# Tuning an antibody against an archaeal translation factor

The binder covers a surface of β-strands and their connecting loops on archaeal translation initiation factor 5A. It is an antibody Fv, made of heavy-chain (HC) and light-chain (LC) variable domains.

Target sequence: MGWQEAEVRELKVGRYMMVDETPCKIMEINLSKPGKHGEAKARIVAIGIFDNQKKSVVFPVKHKVKVPIIEKKNAQVLSVANNEAQLMDSETYETFVLPLEPDQIDKVKPGTEVSYWEAMGTRRIMLQN

Starting design: VH: QVQLVQSGAEVKKPGASVKVSCKASGYTFTDYLMHWVRQAPGQGLEWIGKIRPSSGSTHFNQKFEDRATLTVDRSTSTVYMELSSLRSEDTAVYYCAKPYGLAFAYWGQGTTVTVSS VL: DIQMTQSPSSLSASVGDRVTITCRTSGNIRGFLAWYQQKPGKAPKLLIYNADNLFDAVPSRFSGSGSGTDYTLTISSLQPEDFATYYCQHGTRSPPTFGGGTKVEIK

The two are predicted to dock like this:
Amino acid sequence: MGWQEAEVRELKVGRYMMVDETPCKIMEINLSKPGKHGEAKARIVAIGIFDNQKKSVVFPVKHKVKVPIIEKKNAQVLSVANNEAQLMDSETYETFVLPLEPDQIDKVKPGTEVSYWEAMGTRRIMLQN
Amino acid sequence: QVQLVQSGAEVKKPGASVKVSCKASGYTFTDYLMHWVRQAPGQGLEWIGKIRPSSGSTHFNQKFEDRATLTVDRSTSTVYMELSSLRSEDTAVYYCAKPYGLAFAYWGQGTTVTVSS
Amino acid sequence: DIQMTQSPSSLSASVGDRVTITCRTSGNIRGFLAWYQQKPGKAPKLLIYNADNLFDAVPSRFSGSGSGTDYTLTISSLQPEDFATYYCQHGTRSPPTFGGGTKVEIK
């Protein structure tokens, strides 16, 4: 399975969690306790790893969430056309196509080896500067 | 312009080792794998292995796995190929090559290794 | 390992002839076939990649075709500088392998 269970109180900024079935990086955690008889709650701000969308959720600190398993892999660039790269995983030889972000277009060329991240069946090229 | 410059010819006896260098220039050295291919006299081409210069990670043709070693010096943009326990059938021209997709677009000039009694 | 079988192993041709060289593979390489030209004492020179894509600065008289396990290199009008040995190659799994070569000689 591509995730592990954790309680919200175990989460830390810079780590990962699932929000609405989307793998996200945790950017902020703010704790609060509503009144003397309320359970402590965490307000979490996170950004989707693959879509860059900001998400905000509130959970009790004992609430359980999914923590995605993120795989960091390498691929060889086979071709580039229409702002897409055809890639082959360096270990498995599986081929697939990923879109290039504007800052990747000049750096991703046929014959380069690039890093990509995979979580929950979604992939993204992750260039290191 | 992309250039791969290899070390000079070697004459070795059976059982010895040889170490061939390949110095790269004209591109970002750590962005591309470096491959090694050999060609025996009058024969076809045979892939030896590859190295990822950014990490030093290697992968070899099973035929050479117990005798071949690839290393890298990132400060000089140089890859080294060492082949041990040499036999007469290891007599060949050895090439380093830079990939383009799954093909090899740029080659070193070749290093002749002769193994004879 | 994927076996690469070229035919013919050699041929004689005249300047201006159309030359066709075939490469058959023992497994499907999904169109990821390269062709090389090699002259004596020199490293191979990439001509065609991905079956039919001409590499930079290669003359348009060279063309490639094929899919699956059957591939062809064609020289539409042979020139004096084209007398060489030609190799096919795949890299779709480890190890990458090359064909045995086709020597093109002047008649």

Numbering is sequential along each chain and follows no antibody convention. Structures and outcomes are all computed rather than measured, with each swap judged by a score for the predicted interface. Each mutant is built on and compared with the running best, initially the starting design.

## 1. LC T92Y

LC T92, in CDR-L3, only grazes target M88 and Y93. What happens with a tyrosine here?

Result: The modelled interface deteriorates sharply, so threonine stays. The mutant has no reliable pose, and one possible reason is that the ring needs more room than this position offers.

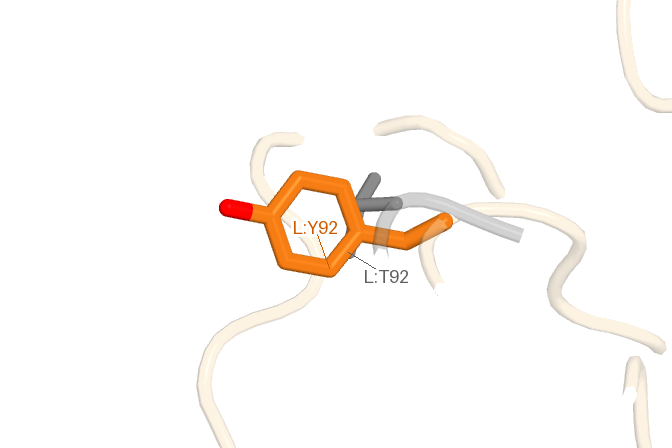
LC T92Y, with the old side chain gray and the new one orange; target residues, blue in close-ups, are too distant to appear here. The close-ups each come from a single predicted structure, whose polar contacts are dashed; the discussion ignores those that don't recur across predictions.

## 2. HC Y32L

HC Y32, in CDR-H1, rests against target G111 and T112. Can leucine take its place?

Result: The mutant is inferior by the score and is dropped. Its placement is uncertain. Glycine leaves the target backbone exposed, and tyrosine, with its flat ring and polar tip, may suit that surface better than a branched hydrocarbon.

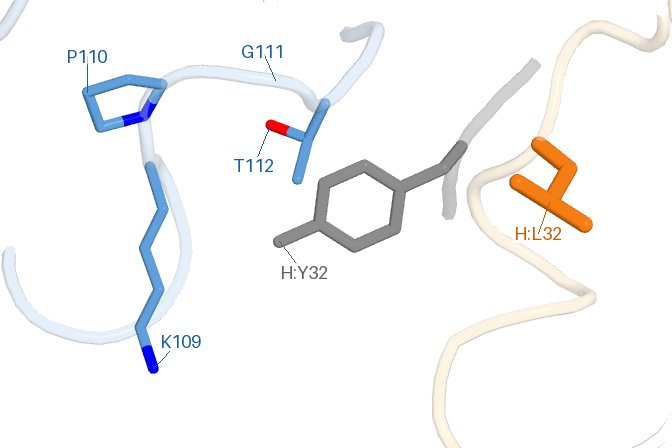
HC Y32L beside target K109, P110, G111 and T112.

## 3. HC L33M + R52N + Y100K + L102Y

HC L33 contacts target Q76 and E113, and HC R52, in CDR-H2, forms a salt bridge with that glutamate. In CDR-H3, HC Y100 meets target P110, while HC L102 lies against target L78 and M88. What follows from replacing all four?

Result: This is a large predicted loss, with no dependable pose, and nothing is kept. Asparagine lacks the charge for a salt bridge, but any of the swaps could be responsible.

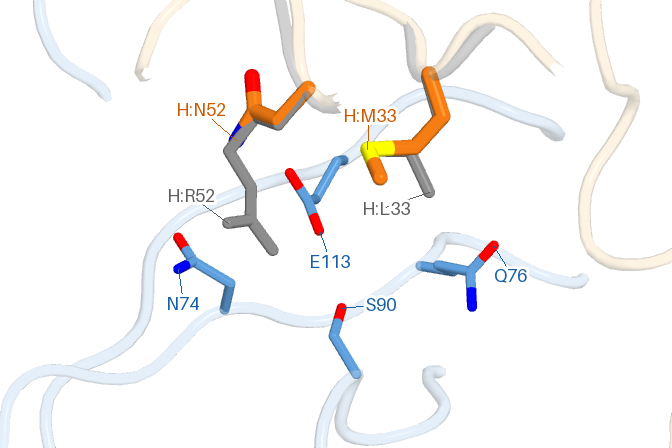
HC R52N + L33M, laid onto the earlier design's pose, with target N74, Q76, S90 and E113.

## 4. HC G101Q

HC G101, in CDR-H3, brushes target V77, L78, P110 and G111. How does a longer, polar glutamine fare?

Result: The swap is predicted to be strongly deleterious, and glycine remains. No convincing arrangement of the complex emerges. The loop probably runs too close to the target for a long side chain.

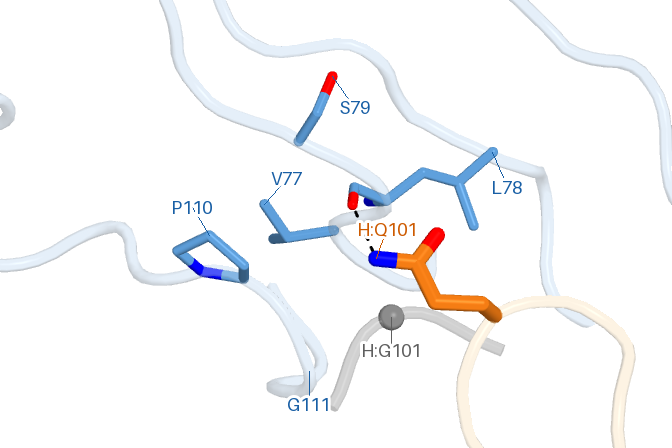
HC G101Q among target V77, L78, S79, P110 and G111.

## 5. LC R30I

LC R30, in CDR-L1, hydrogen-bonds to target T95. What does nonpolar isoleucine do in its place?

Result: The modelled interface deteriorates, so arginine stays. The mutant's contacts are uncertain, but its side chain cannot donate a hydrogen bond, which may explain the decline.

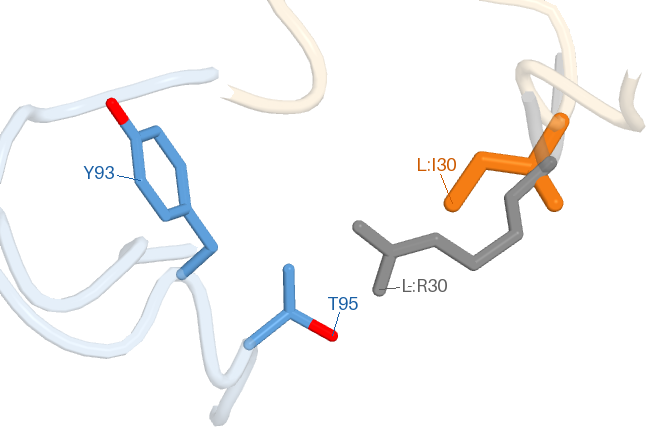
LC R30I near target Y93 and T95.

## 6. HC D31S

HC D31, in CDR-H1, makes a backbone-to-backbone hydrogen bond with target E113. Does changing its side chain to serine matter?

Result: The mutant is superior by the score and becomes the running best. The backbone bond persists. Elsewhere, HC P99 now meets target G111, LC F32 reaches target M88, and LC R30 bonds to the backbone of target Y93. Removing a negative charge near the target glutamate may ease repulsion and let both chains settle.

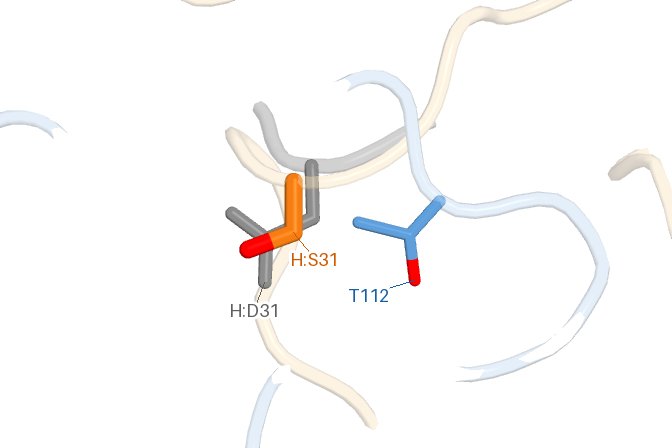
HC D31S next to target T112.

## 7. LC F32L

LC F32, in CDR-L1, leans on the hydrophobic side chains of target L78 and M88. How does the smaller leucine compare?

Result: The swap is a predicted gain and is carried forward. Leucine keeps the contact with target L78 but not M88. Hydrogen bonds appear from HC Y32 to target T112 and from LC N50 to the backbone of target L78. Less bulk here plausibly lets those polar groups approach their partners.

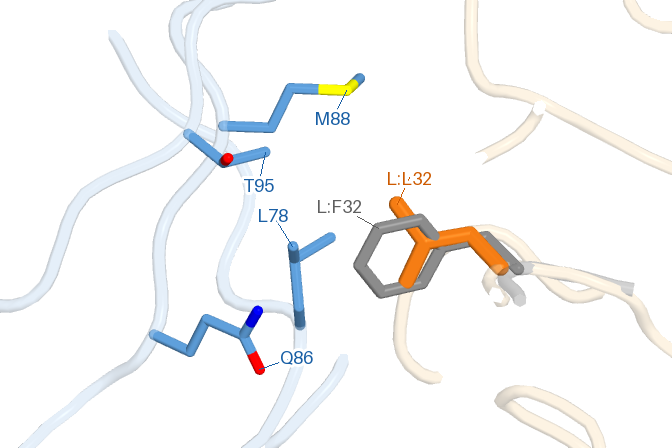
LC F32L with target L78, Q86, M88 and T95.

## 8. HC G101R

HC G101 now lightly touches target Q76, V77, L78, P110 and G111. What comes of a flexible, positively charged arginine?

Result: The mutant is far inferior by the score and is discarded. It cannot be placed reliably. Since neutral glutamine also fares badly, size is a likelier cause than charge.

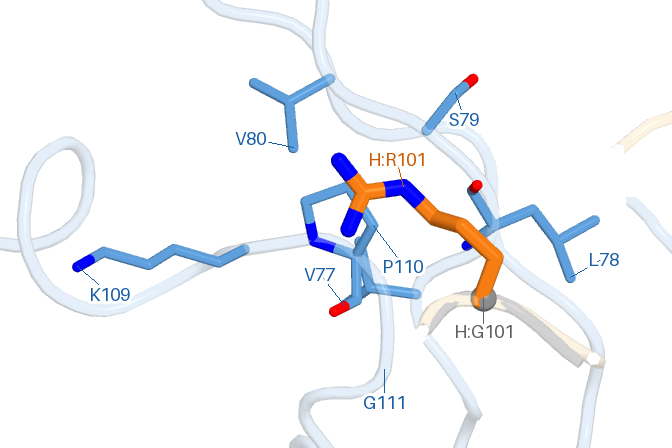
HC G101R, laid onto the earlier design's pose, with target V77 to V80 and K109 to G111.

## 9. LC N50F

LC N50, in CDR-L2, hydrogen-bonds to the backbone of target L78. Would phenylalanine suit this hydrophobic neighbour?

Result: A large predicted loss leaves asparagine in place. The ring does lie against target L78, but the hydrogen bond is gone, as is the one from LC R30 to target Y93. Nonpolar contact apparently cannot make up for them.

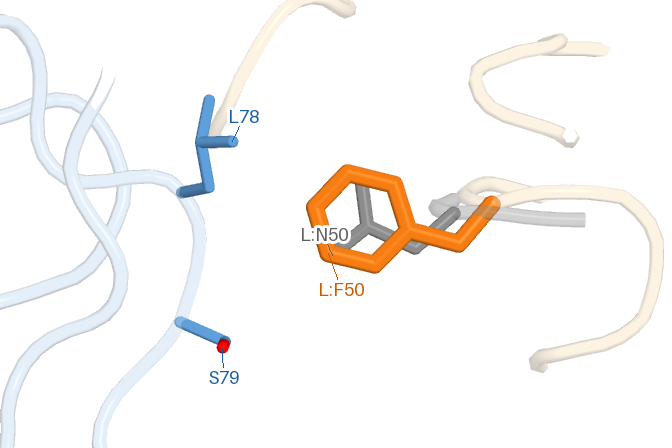
LC N50F beside target L78 and S79.

## 10. HC Y32F

HC Y32 covers target G111 and T112 and now hydrogen-bonds to the latter. What is the effect of removing just its hydroxyl?

Result: The modelled interface deteriorates greatly, and tyrosine is retained. Phenylalanine covers the same residues without the bond, which suggests that the hydroxyl is important in the running best.

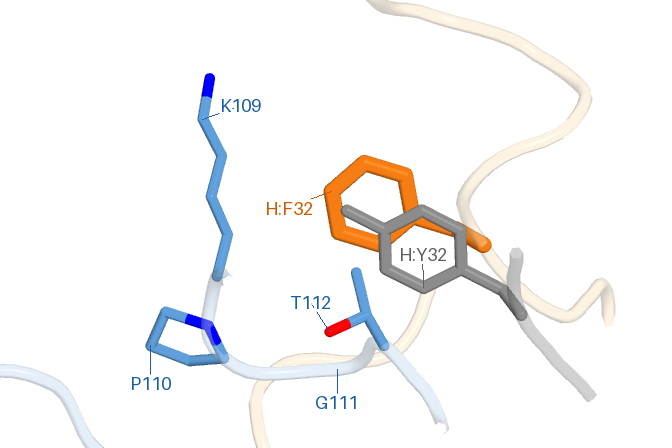
HC Y32F with target K109, P110, G111 and T112.

## 11. LC R30Y

LC R30 donates a hydrogen bond to the backbone of target Y93. Can tyrosine, also a donor, fill the role?

Result: The swap is predicted to be deleterious and is not kept. Tyrosine finds no consistent target contact. Taken with the isoleucine mutant, this suggests a need for arginine's flexible reach as well as its polar end.

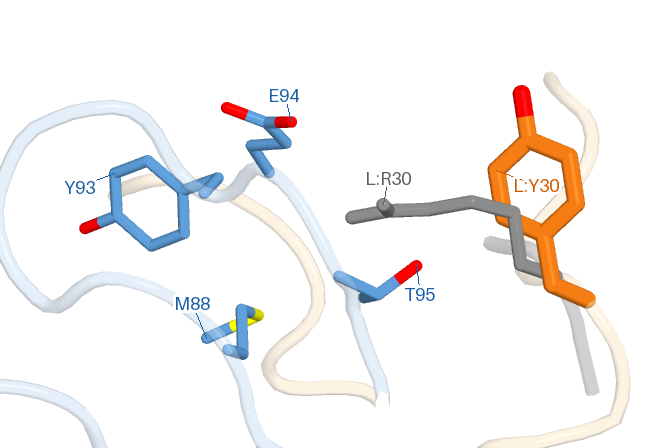
LC R30Y near target M88, Y93, E94 and T95.

## 12. HC L33Y + HC Y100W + LC R30L + LC L32T

HC L33 contacts target E113, and HC Y100 rests on target P110. LC R30 bonds to the backbone of target Y93, and LC L32 meets target L78. What if the HC pair grows while the LC pair shrinks?

Result: By the score the mutant is far inferior, so the running best stands. HC Y33 gains a hydrogen bond to target E113, HC W100 stays on target P110, and LC T92 settles against target M88. However, both new LC residues only skim their partners, HC S31 and Y32 lose their hydrogen bonds, and HC R52 no longer lies against target E113. The new contacts seem to cost more than they bring, though no single swap can be blamed.

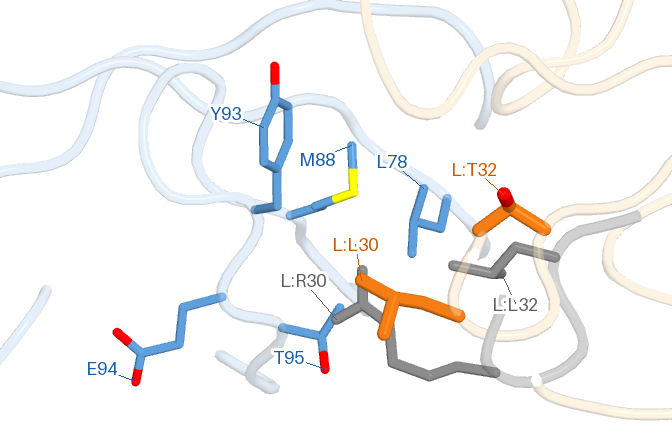
LC R30L + L32T with target L78, M88, Y93, E94 and T95.

## 13. HC Y100V

HC Y100 sits against target P110. How does compact, hydrophobic valine fare there?

Result: It brings a predicted loss, and tyrosine stays. Valine still contacts the proline, but the bond from HC Y32 to target T112 disappears. The larger ring may help hold the neighbouring loop in position.

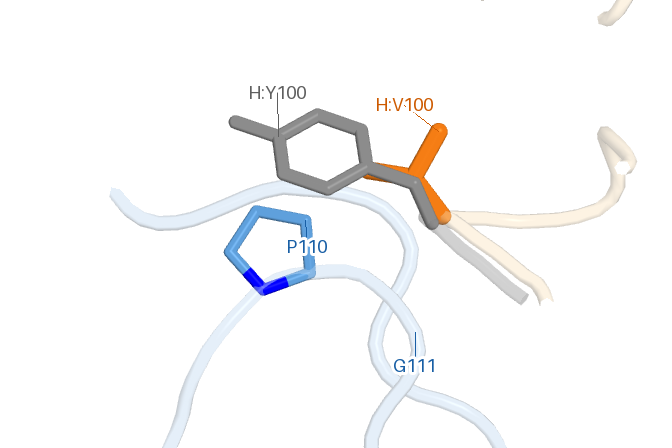
HC Y100V beside target P110 and G111.

## 14. HC L33F + HC L102R + LC N50R + LC R93E

HC L33 touches target E113, and HC L102 lies against target Q76, L78 and M88. LC N50 bonds to the backbone of target L78, while LC R93, in CDR-L3, leans on target Y93. What do an added ring and rearranged charges produce?

Result: The combination is predicted to be severely deleterious and is dropped. No trustworthy pose is found. Putting charges beside hydrophobic target L78 is a plausible cause, but the swaps are not tested separately.

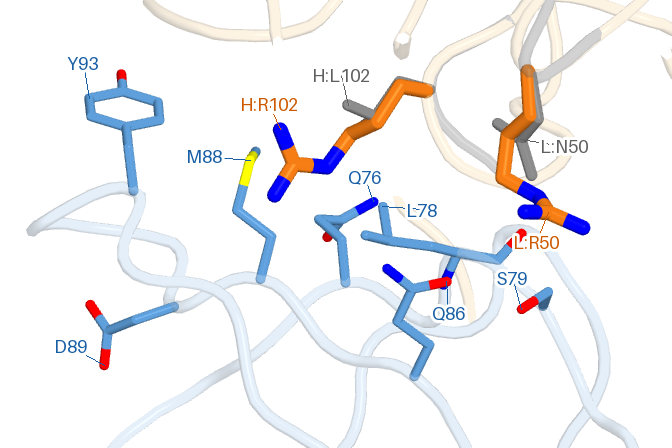
HC L102R + LC N50R, laid onto the earlier design's pose, with target residues including Q76, L78, S79 and M88.

## 15. HC G101A + LC T92A + LC R93G + LC S94F

HC G101 skims target Q76 to L78, P110 and G111. LC T92 grazes target M88 and Y93, LC R93 rests on that tyrosine, and the backbone of LC S94 hydrogen-bonds to it. How do an added methyl and a reshaped CDR-L3 perform?

Result: The modelled interface improves, and all four swaps join the running best. HC A101 fits against target L78. LC F94 lies against target Y93 in place of the hydrogen bond, while LC A92 and G93 only brush it. A methyl may fit where longer side chains cannot, and the aromatic rings may pair well, but the credit cannot be divided among the swaps.

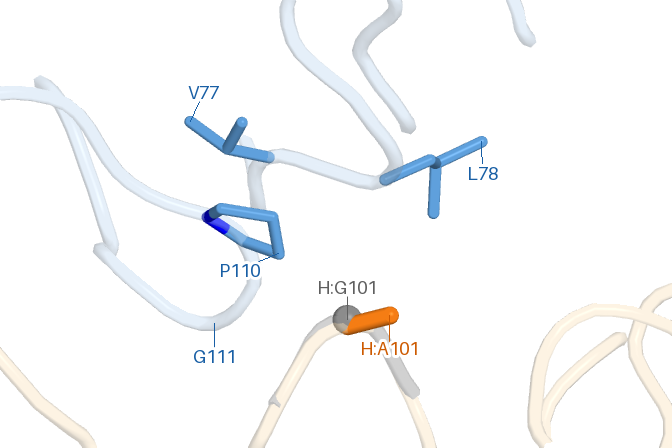
HC G101A among target V77, L78, P110 and G111.

## 16. LC D52N

LC D52, in CDR-L2, has no persistent contact with the target. Does neutralising it make a difference?

Result: The swap is predicted to be roughly neutral, and the running best is unchanged. Asparagine also finds no lasting partner, so this charge probably matters little to the interface.

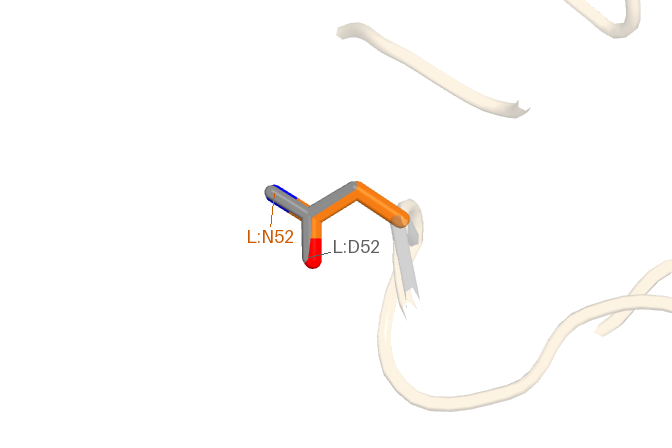
LC D52N, with no target residue near enough to be drawn.

## What this target wants from a binder

The overall best is mutant 15, which carries HC D31S + G101A and LC F32L + T92A + R93G + S94F. It is far superior to the start by the score, and its interface is predicted with confidence.

Final design: VH: QVQLVQSGAEVKKPGASVKVSCKASGYTFTSYLMHWVRQAPGQGLEWIGKIRPSSGSTHFNQKFEDRATLTVDRSTSTVYMELSSLRSEDTAVYYCAKPYALAFAYWGQGTTVTVSS VL: DIQMTQSPSSLSASVGDRVTITCRTSGNIRGLLAWYQQKPGKAPKLLIYNADNLFDAVPSRFSGSGSGTDYTLTISSLQPEDFATYYCQHGAGFPPTFGGGTKVEIK

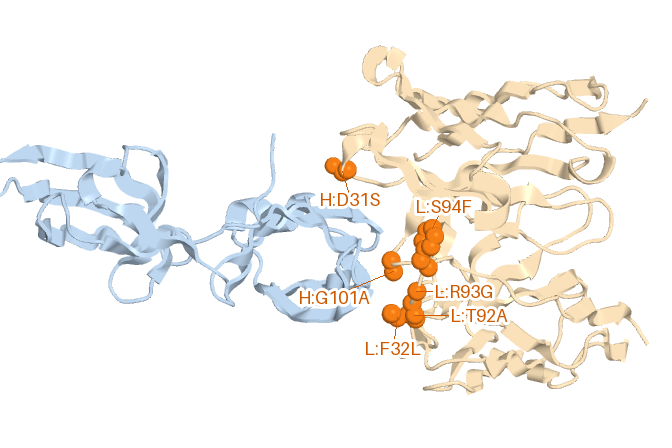
The whole final complex, with the target pale blue, the binder pale orange and side chains that differ from the start as orange spheres.

Around target L78 and M88, the predictions favor modestly sized nonpolar side chains: leucine at LC 32, alongside HC L102 and a residue as small as alanine at HC 101. Aromatic rings cover the flanking target residues, with HC Y100 on P110 and LC F94 on Y93. The alanine and phenylalanine are supported only as part of a group of swaps.

The predictions also favor keeping the hydrogen bonds from HC Y32 to target T112, from LC N50 to the backbone of target L78, and from LC R30 to the backbone of target Y93. At target E113, the best design combines a backbone bond from neutral HC S31, contact from HC L33 and a salt bridge from HC R52.

They disfavor long side chains at HC 101, tyrosine at LC 92 and, more tentatively, charges beside target L78. They also weigh against giving up the hydrogen-bonding groups at HC 32 and LC 50, even when the replacement still touches the target.